The target is UPF0473 protein SP70585_0254 from Streptococcus pneumoniae.

Target sequence, whose residues carry no prefix: MSHDHNHDHEERELITLVDEQGNETLFEILLTIDGKEEFGKNYVLLVPVNAEEDEDGQVEIQAYSFIENEDGTEGELQPIPEDSEDEWNMIEEVFNSFMEE

Starting antibody Fv, with heavy (H:) and light (L:) chains each numbered sequentially: VH: QVQLVQSGAEVKKPGASVKVSCKASGYSIGAYAVNWMRQAPGQGLEWMGWIWPLYDKTTYADKFQGRVTFTLDTSISTAYMELSRLRSDDTAVYYCARGSLKYPSGGALAIWGQGTLVTVSS VL: DVVMTQSPLSLPVTLGQPASISCRSSQSLLHSNGKSRLHWYLQKPGQSPQLLIYEASNRASGVPDRFSGSGSGTDFTLKISRVEAEDVGVYYCMQSIQSPYTFGQGTKLEIK

Co-folded model of the target and the binder:
């Protein structure tokens, strides 16, 4: 029984990201996008775990890319270049459709 | 190419209400808040609040609390701002704006509507 | 409310010369994620505002590299290394660290 349209694993829903200053933030995986045929990589959209506690609109949805390892595990998350307009357009379209379901 | 297309200019009398629409062209309204701002003639920008579909949350600046209502119709990708009990000092251009996943900072408003002039005169 | 104070409010500049705009906040704009919730917009005559700089120092897509932002905490600066005619308009800083989001008063840049 699967309810996720874009997920590919029964893995943990939580992930910790560390920024350049060493700040740690816990995220929940909102959506995974299979972009292998179009872009050679997959994508993940993350939402901060404490989003509802940040009442002043400080919550951010973040997108990263990754490539699956040969054993089927997920590779390390990579930033998506700002000038990669085709990737960003695809991600936004998929996310908007996801939000309307 | 995401655009926000707003409804046309309106002329209202004091005491009336106005409802401005903001439609996402080419795409559905996304996870980021739709922000509303206004700008009186010759003056600066003033934030009115936002509506955030992801968290089903709406925030109004205190100045407008009780007079403004934000609504969203996701089936037609349109946000609405209704301002009631209009006064002459509500004359302004009203803007909708939103962020994008590309600039993942709350309040980094990358996409703006063209503005809707609302004139309140007797 | 967080008060945003811009200086100068009027900025006449000779073409090709540098320009600098200051923005000060009444409290720190530093978010717990280590980034400043301070953004810069340009409103060209007759147009909607457009995002120039987000999170104090990051240029939005399509913004020329003659624009740069700096600062942290409560003091922020937008610089234009060489002013061009297309840079005319009103520049606003905006904080998004807490509700209500607030703008500076605007800095009108003109060619003299």
């Amino acid at each position: 029984m699967s309810h996720d349209h874009n997920h590919d694993h029964e893995e943990r829903e939580l992930i910790t990201l560390v920024d350049e200053q060493g700040n740690e933030t816990l995220f929940e995986i909102l959506l995974t996008i299979d972009g292998k045929e179009e872009f050679g990589k997959n994508y993940v959209l993350l939402v901060p775990v404490n989003a509802e506690e940040d009442e002043d609109g400080q919550v951010e949805i973040q997108a990263y890319s990754f490539i699956e390892n040969e054993d089927g595990t997920e590779g390390e998350l990579q930033p998506i270049p700002e000038d990669s307009e085709d990737e960003w357009n695809m991600i936004e379209e998929v996310f908007n459709s996801f939000m309307e379901e | 190419q995401v655009q926000l297309v707003q409804s046309g200019a309106e002329v209202k009398k004091p005491g009336a209400s106005v409802k401005v629409s903001c439609k996402a062209s080419g795409y559905s309204i996304g996870a980021y808040a739709v922000n509303w701002m206004r700008q009186a003639p010759g003056q600066g920008l003033e934030w009115m609040g936002w509506i955030w579909p992801l968290y089903d949350k709406t925030t109004y600046a205190d100045k407008f609390q009780g007079r403004v209502t934000f609504t969203l119709d996701t089936s037609i990708s349109t946000a609405y701002m209704e301002l009631s009990r209009l006064r002459s000092d509500d004359t302004a251009v009203y803007y909708c704006a939103r962020g994008s996943l590309k600039y993942p900072s709350g309040g980094a408003l990358a996409i703006w509507g063209q503005g809707t002039l609302v004139t309140v005169s007797s | 409310d967080v008060v945003m104070t811009q200086s100068p409010l009027s900025l006449p500049v000779t073409l090709g010369q540098p320009a600098s705009i200051s923005c000060r906040s009444s409290q720190s704009l530093l978010h717990s994620n280590g980034k400043s919730r301070l953004h810069w917009y340009l409103q060209k005559p007759g147009q909607s505002p457009q995002l120039l700089i987000y999170e104090a120092s990051n240029r939005a897509s399509g913004v020329p590299d003659r624009f740069s932002g700096s600062g942290s905490g409560t003091d922020f600066t937008l610089k234009i290394s060489r002013v061009e005619a297309e840079d005319v308009g009103v520049y606003y800083c905006m904080q998004s660290i807490q509700s209500p989001y607030t703008f500076g008063q605007g800095t009108k840049l003109e060619i003299k």

All structures and binding outcomes here are computed, not measured.

Problem: How would you describe the impact on binding of swapping H:proline 53 to lysine, H:lysine 102 to isoleucine, H:proline 104 to arginine and L:arginine 37 to methionine?

Solution: Negative, the prediction says. The swaps remove two salt bridges, H:Lys102 to Glu85 and L:Arg37 to Glu60, and no reliable complex emerges. No single swap can be blamed.

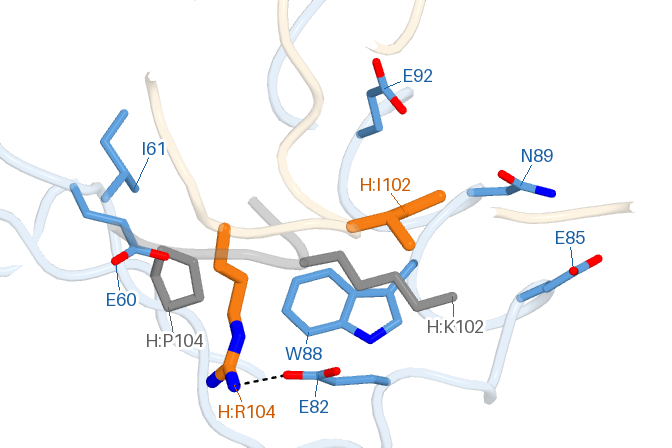
The H:Ile102 and H:Arg104 swaps near Glu82, Glu85 and Trp88, with old side chains gray, new ones orange and target residues blue. In every panel, a dashed line is a polar contact in that particular model; the discussion ignores those that don't recur across predictions.

Problem: Up, down or flat: how does swapping H:lysine 102 to phenylalanine affect binding?

Solution: Down, as modelled. In CDR-H3, the lysine pairs with Glu85, hydrogen-bonds to the Glu82 backbone and rests against Trp88. A rigid ring may fit poorly here, though its placement is too uncertain to tell.

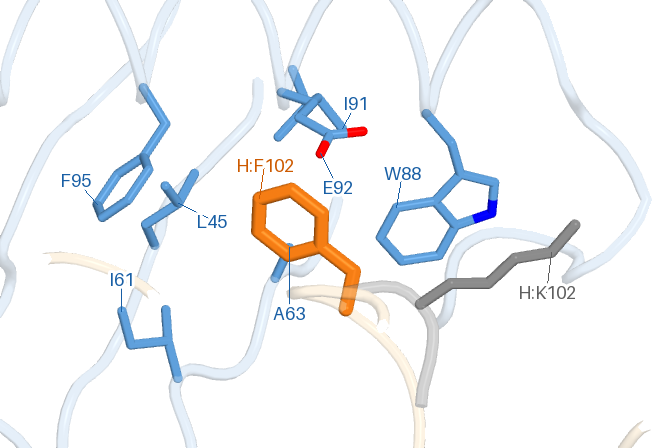
The H:Phe102 swap with Ile61, Trp88 and Phe95.

Problem: True or false: swapping H:tyrosine 55 to isoleucine, H:glycine 99 to threonine, H:lysine 102 to isoleucine and H:proline 104 to arginine would outperform the running best.

Solution: True, by prediction, and all four carry forward. Where proline only grazed the target, H:Arg104 pairs with Glu82 and leans on Trp88, perhaps compensating for the lost lysine. H:Ile102 meets Trp88 and Glu92, H:Ile55 keeps only Val59, and H:Thr99 makes no lasting contact.

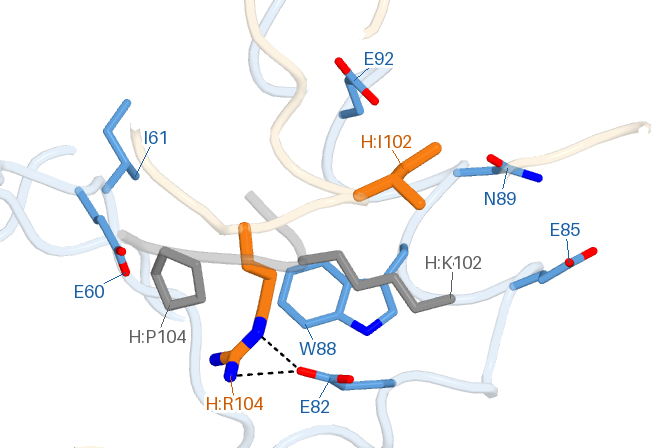
The H:Ile102 and H:Arg104 swaps with Glu82, Trp88 and Glu92.

Problem: What impact does swapping H:alanine 108 to glutamate have on binding?

Solution: Strongly negative, as computed. This CDR-H3 alanine has no stable target partner, and the variant cannot be placed reliably. The added acid may disturb the loop or repel the acidic target.

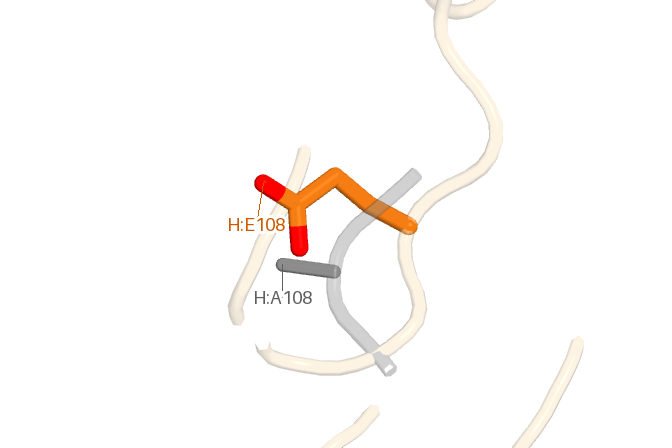
The H:Glu108 swap, with no target residue close enough to draw.

Problem: Does binding go up, down or stay flat on swapping H:serine 28 to alanine, H:serine 100 to aspartate, H:glycine 107 to lysine and L:tyrosine 101 to arginine?

Solution: Down, in the prediction. H:Lys107 gains salt bridges to Asp54 and Asp56, L:Arg101 gains one to Asp56, and H:Ala28 still touches Met99. However, H:Asp100 loses serine's hydrogen bond to Glu92, and the binder shifts. Extra salt bridges do not guarantee improvement.

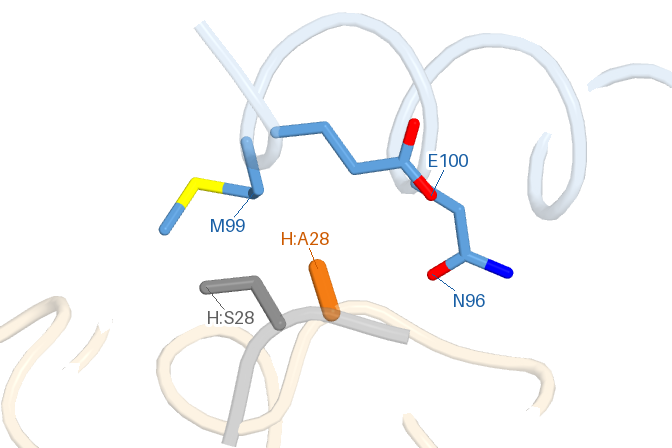
The H:Ala28 swap with Asn96, Met99 and Glu100.

Problem: True or false: the H:proline 53 to lysine variant would beat the running best.

Solution: True, it is predicted to win, and the swap stays. Neither residue holds the target, but its CDR-H2 neighbours gain contacts, H:Leu54 with Leu30 and H:Ile55 with Val47, while H:Ile102 leaves Trp88. A freer backbone or added positive charge may help.

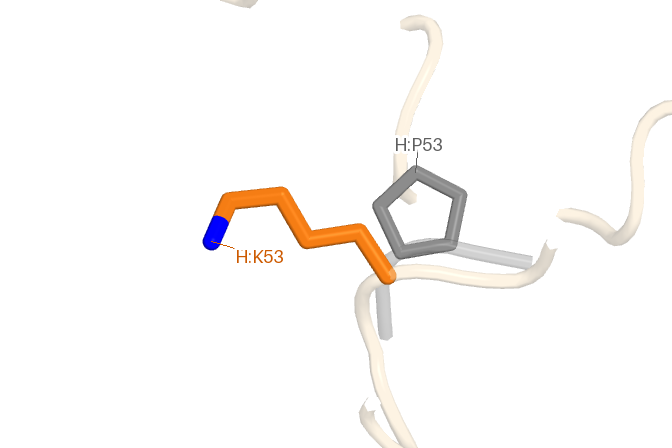
The H:Lys53 swap, with no target residue in drawing range.

Problem: How would you describe the effect of swapping H:serine 28 to arginine, H:alanine 31 to isoleucine, H:tryptophan 52 to phenylalanine and H:leucine 54 to serine?

Solution: Very negative for predicted binding, with no trustworthy pose. Beforehand, H:Trp52 covers Val59, Glu60 and Ile61, while H:Ala31 and H:Leu54 share Phe95 and Met99. Resizing these side chains and making one polar plausibly spoils a largely hydrophobic fit.

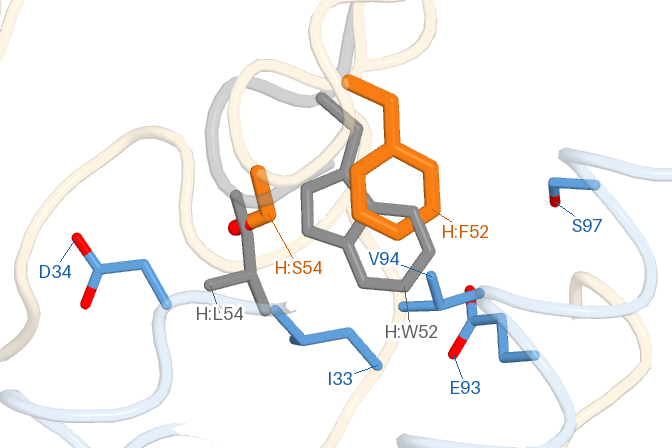
The H:Ser54 and H:Phe52 swaps with Ile33, Glu93 and Val94, the old binder overlaid on the new pose.

Problem: Up, down or flat: where does swapping H:glycine 106 to aspartate take binding?

Solution: Flat, as modelled, so glycine stays. The aspartate keeps the backbone hydrogen bond to Glu60, touches Gly57 and bonds to the Gln58 backbone. Its charge also sits near Glu60, which may cancel those gains.

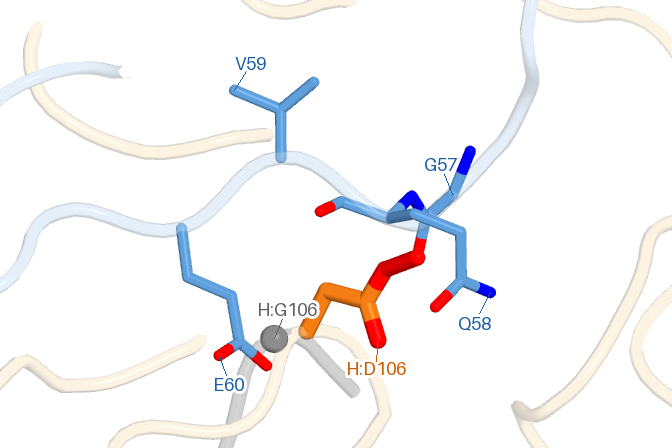
The H:Asp106 swap with Gly57, Gln58 and Glu60.

Problem: True or false: the H:serine 100 to isoleucine variant would outperform the running best.

Solution: False, it is expected to underperform. Isoleucine touches Glu92 but cannot hydrogen-bond to it as serine does, and the binder moves. The earlier aspartate also loses this bond, suggesting that the hydroxyl matters.

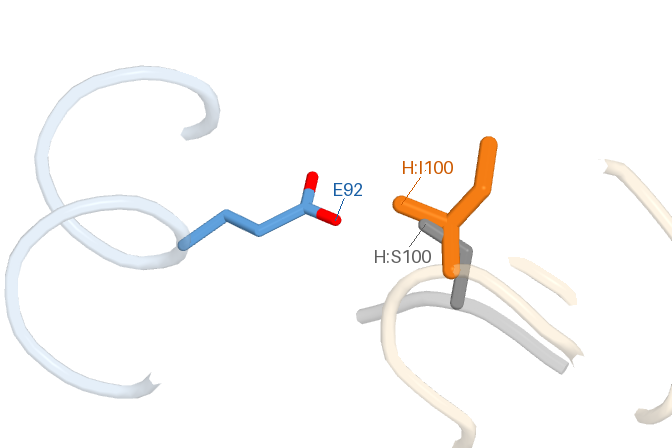
The H:Ile100 swap beside Glu92.

Problem: What is the impact on binding of returning H:isoleucine 55 to tyrosine?

Solution: Negative, by prediction. Tyrosine keeps Val47 and Val59 and adds a hydrogen bond to the Pro48 backbone. Elsewhere, H:Arg98 loses its salt bridge to Glu92 and H:Leu54 leaves Leu30, so accommodating the ring may cost more than it earns.

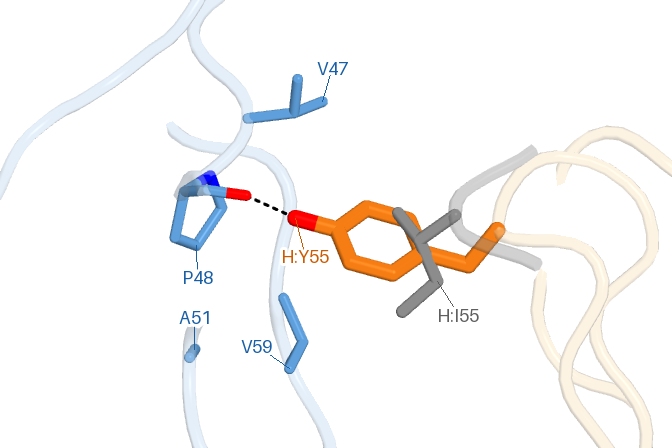
The H:Tyr55 swap with Val47, Pro48 and Val59.

Problem: Up, down or flat: how does the L:serine 96 to tryptophan variant affect binding?

Solution: Up, as computed, making this the running best. Both residues bond to Gln58 through the CDR-L3 backbone, and H:Ile55 loses Val47, so the contacts leave the gain unexplained.

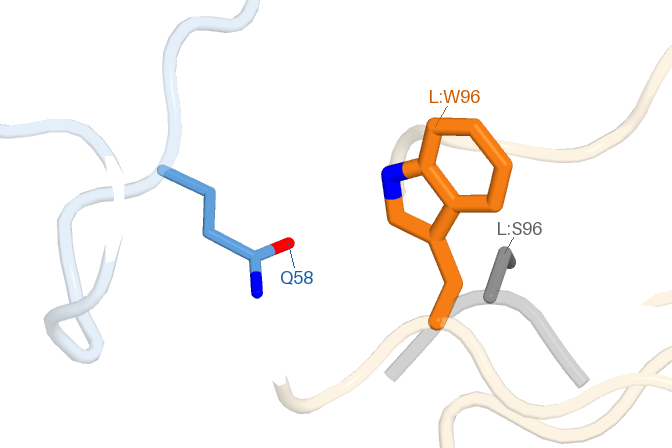
The L:Trp96 swap beside Gln58.

Problem: True or false: returning H:lysine 53 to proline would beat the running best.

Solution: False, it is predicted to fall far behind. Again neither residue grips the target, but the binder shifts, separating H:Arg98 from Glu92 and H:Lys57 from Ala51 despite new contacts elsewhere. This position probably acts indirectly, through loop shape or charge.

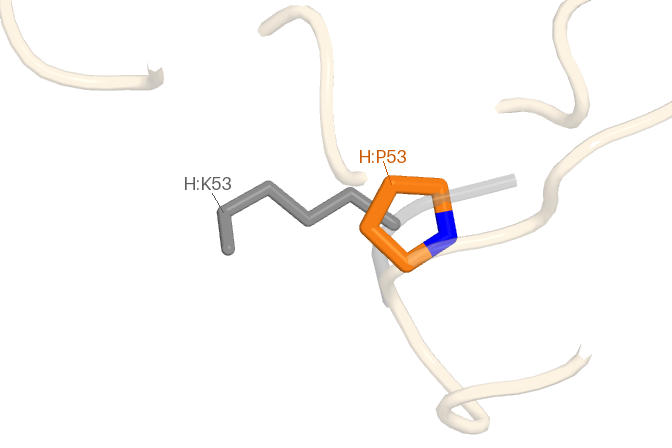
The H:Pro53 swap, with no target residue near enough to show.

Problem: How would you describe the impact of swapping H:leucine 54 to glycine, H:lysine 57 to histidine, H:arginine 104 to threonine and L:glutamate 55 to arginine?

Solution: Heavily negative for modelled binding, leaving no dependable complex. Replacing L:Glu55 removes a like charge near Glu82, but the variant gives up the leucine against Leu30, Phe95 and Met99 and the arginine against Trp88. Lost packing is a plausible cause.

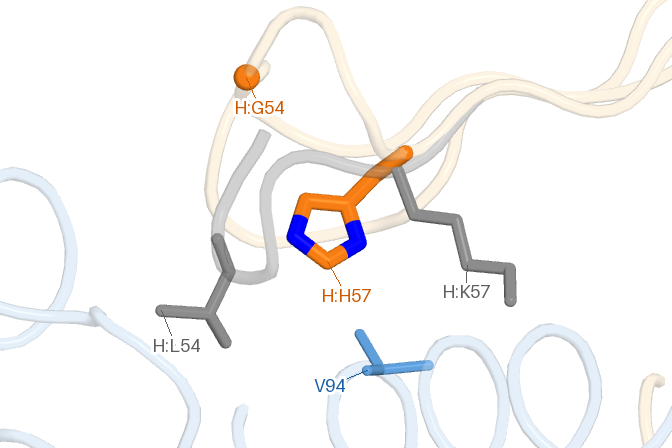
The H:Gly54 and H:His57 swaps with Val94, the old binder overlaid on the new pose.

Problem: Is binding up, down or flat after swapping H:serine 28 to tyrosine, H:leucine 101 to threonine, L:serine 32 to arginine and L:tyrosine 101 to asparagine?

Solution: Flat, by prediction, so none is kept. H:Tyr28 retains Met99 but not Glu100, H:Thr101 loses leucine's contacts with Ile61 and Phe95, and both light-chain positions remain peripheral. The binder shifts, and a new backbone hydrogen bond between H:Ile102 and Ile61 may compensate.

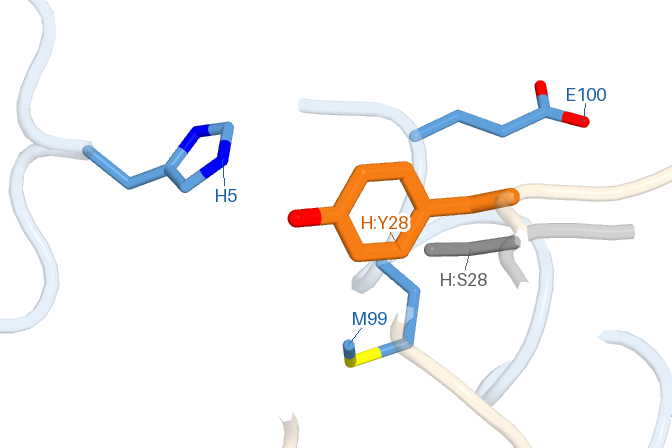
The H:Tyr28 swap with His5, Met99 and Glu100.

The overall best carries H:Lys53, H:Ile55, H:Thr99, H:Ile102, H:Arg104 and L:Trp96. It is predicted to bind far better than the start, with moderate confidence in its interface.

Its sequence: VH: QVQLVQSGAEVKKPGASVKVSCKASGYSIGAYAVNWMRQAPGQGLEWMGWIWKLIDKTTYADKFQGRVTFTLDTSISTAYMELSRLRSDDTAVYYCARTSLIYRSGGALAIWGQGTLVTVSS VL: DVVMTQSPLSLPVTLGQPASISCRSSQSLLHSNGKSRLHWYLQKPGQSPQLLIYEASNRASGVPDRFSGSGSGTDFTLKISRVEAEDVGVYYCMQWIQSPYTFGQGTKLEIK

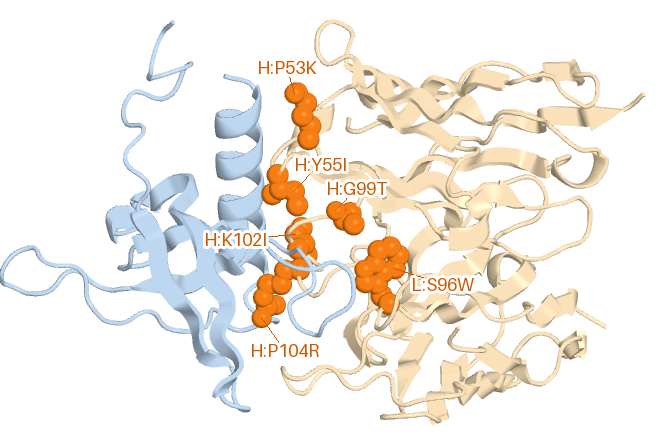
The final complex, target pale blue and binder pale orange, with side chains changed from the start as orange spheres.

The predictions favor hydrophobic packing bordered by partners for the target's acids. H:Trp52 and H:Ile55 cover Val59, H:Ala31 and H:Leu54 meet Phe95 and Met99, and H:Arg104 lies against Trp88. Glu92 takes a hydroxyl from H:Ser100 and a positive charge from H:Arg98, while L:Arg37 and L:Lys35 pair with Glu60 and Glu82. H:Lys53 and L:Trp96 are favored without evident side-chain contacts.

They disfavor H:Pro53, aromatic H:Tyr55 or H:Phe102, nonpolar H:Ile100 and acidic H:Glu108. Shrinking H:Leu54 or removing L:Arg37 also looks risky, though that evidence comes only from combined swaps.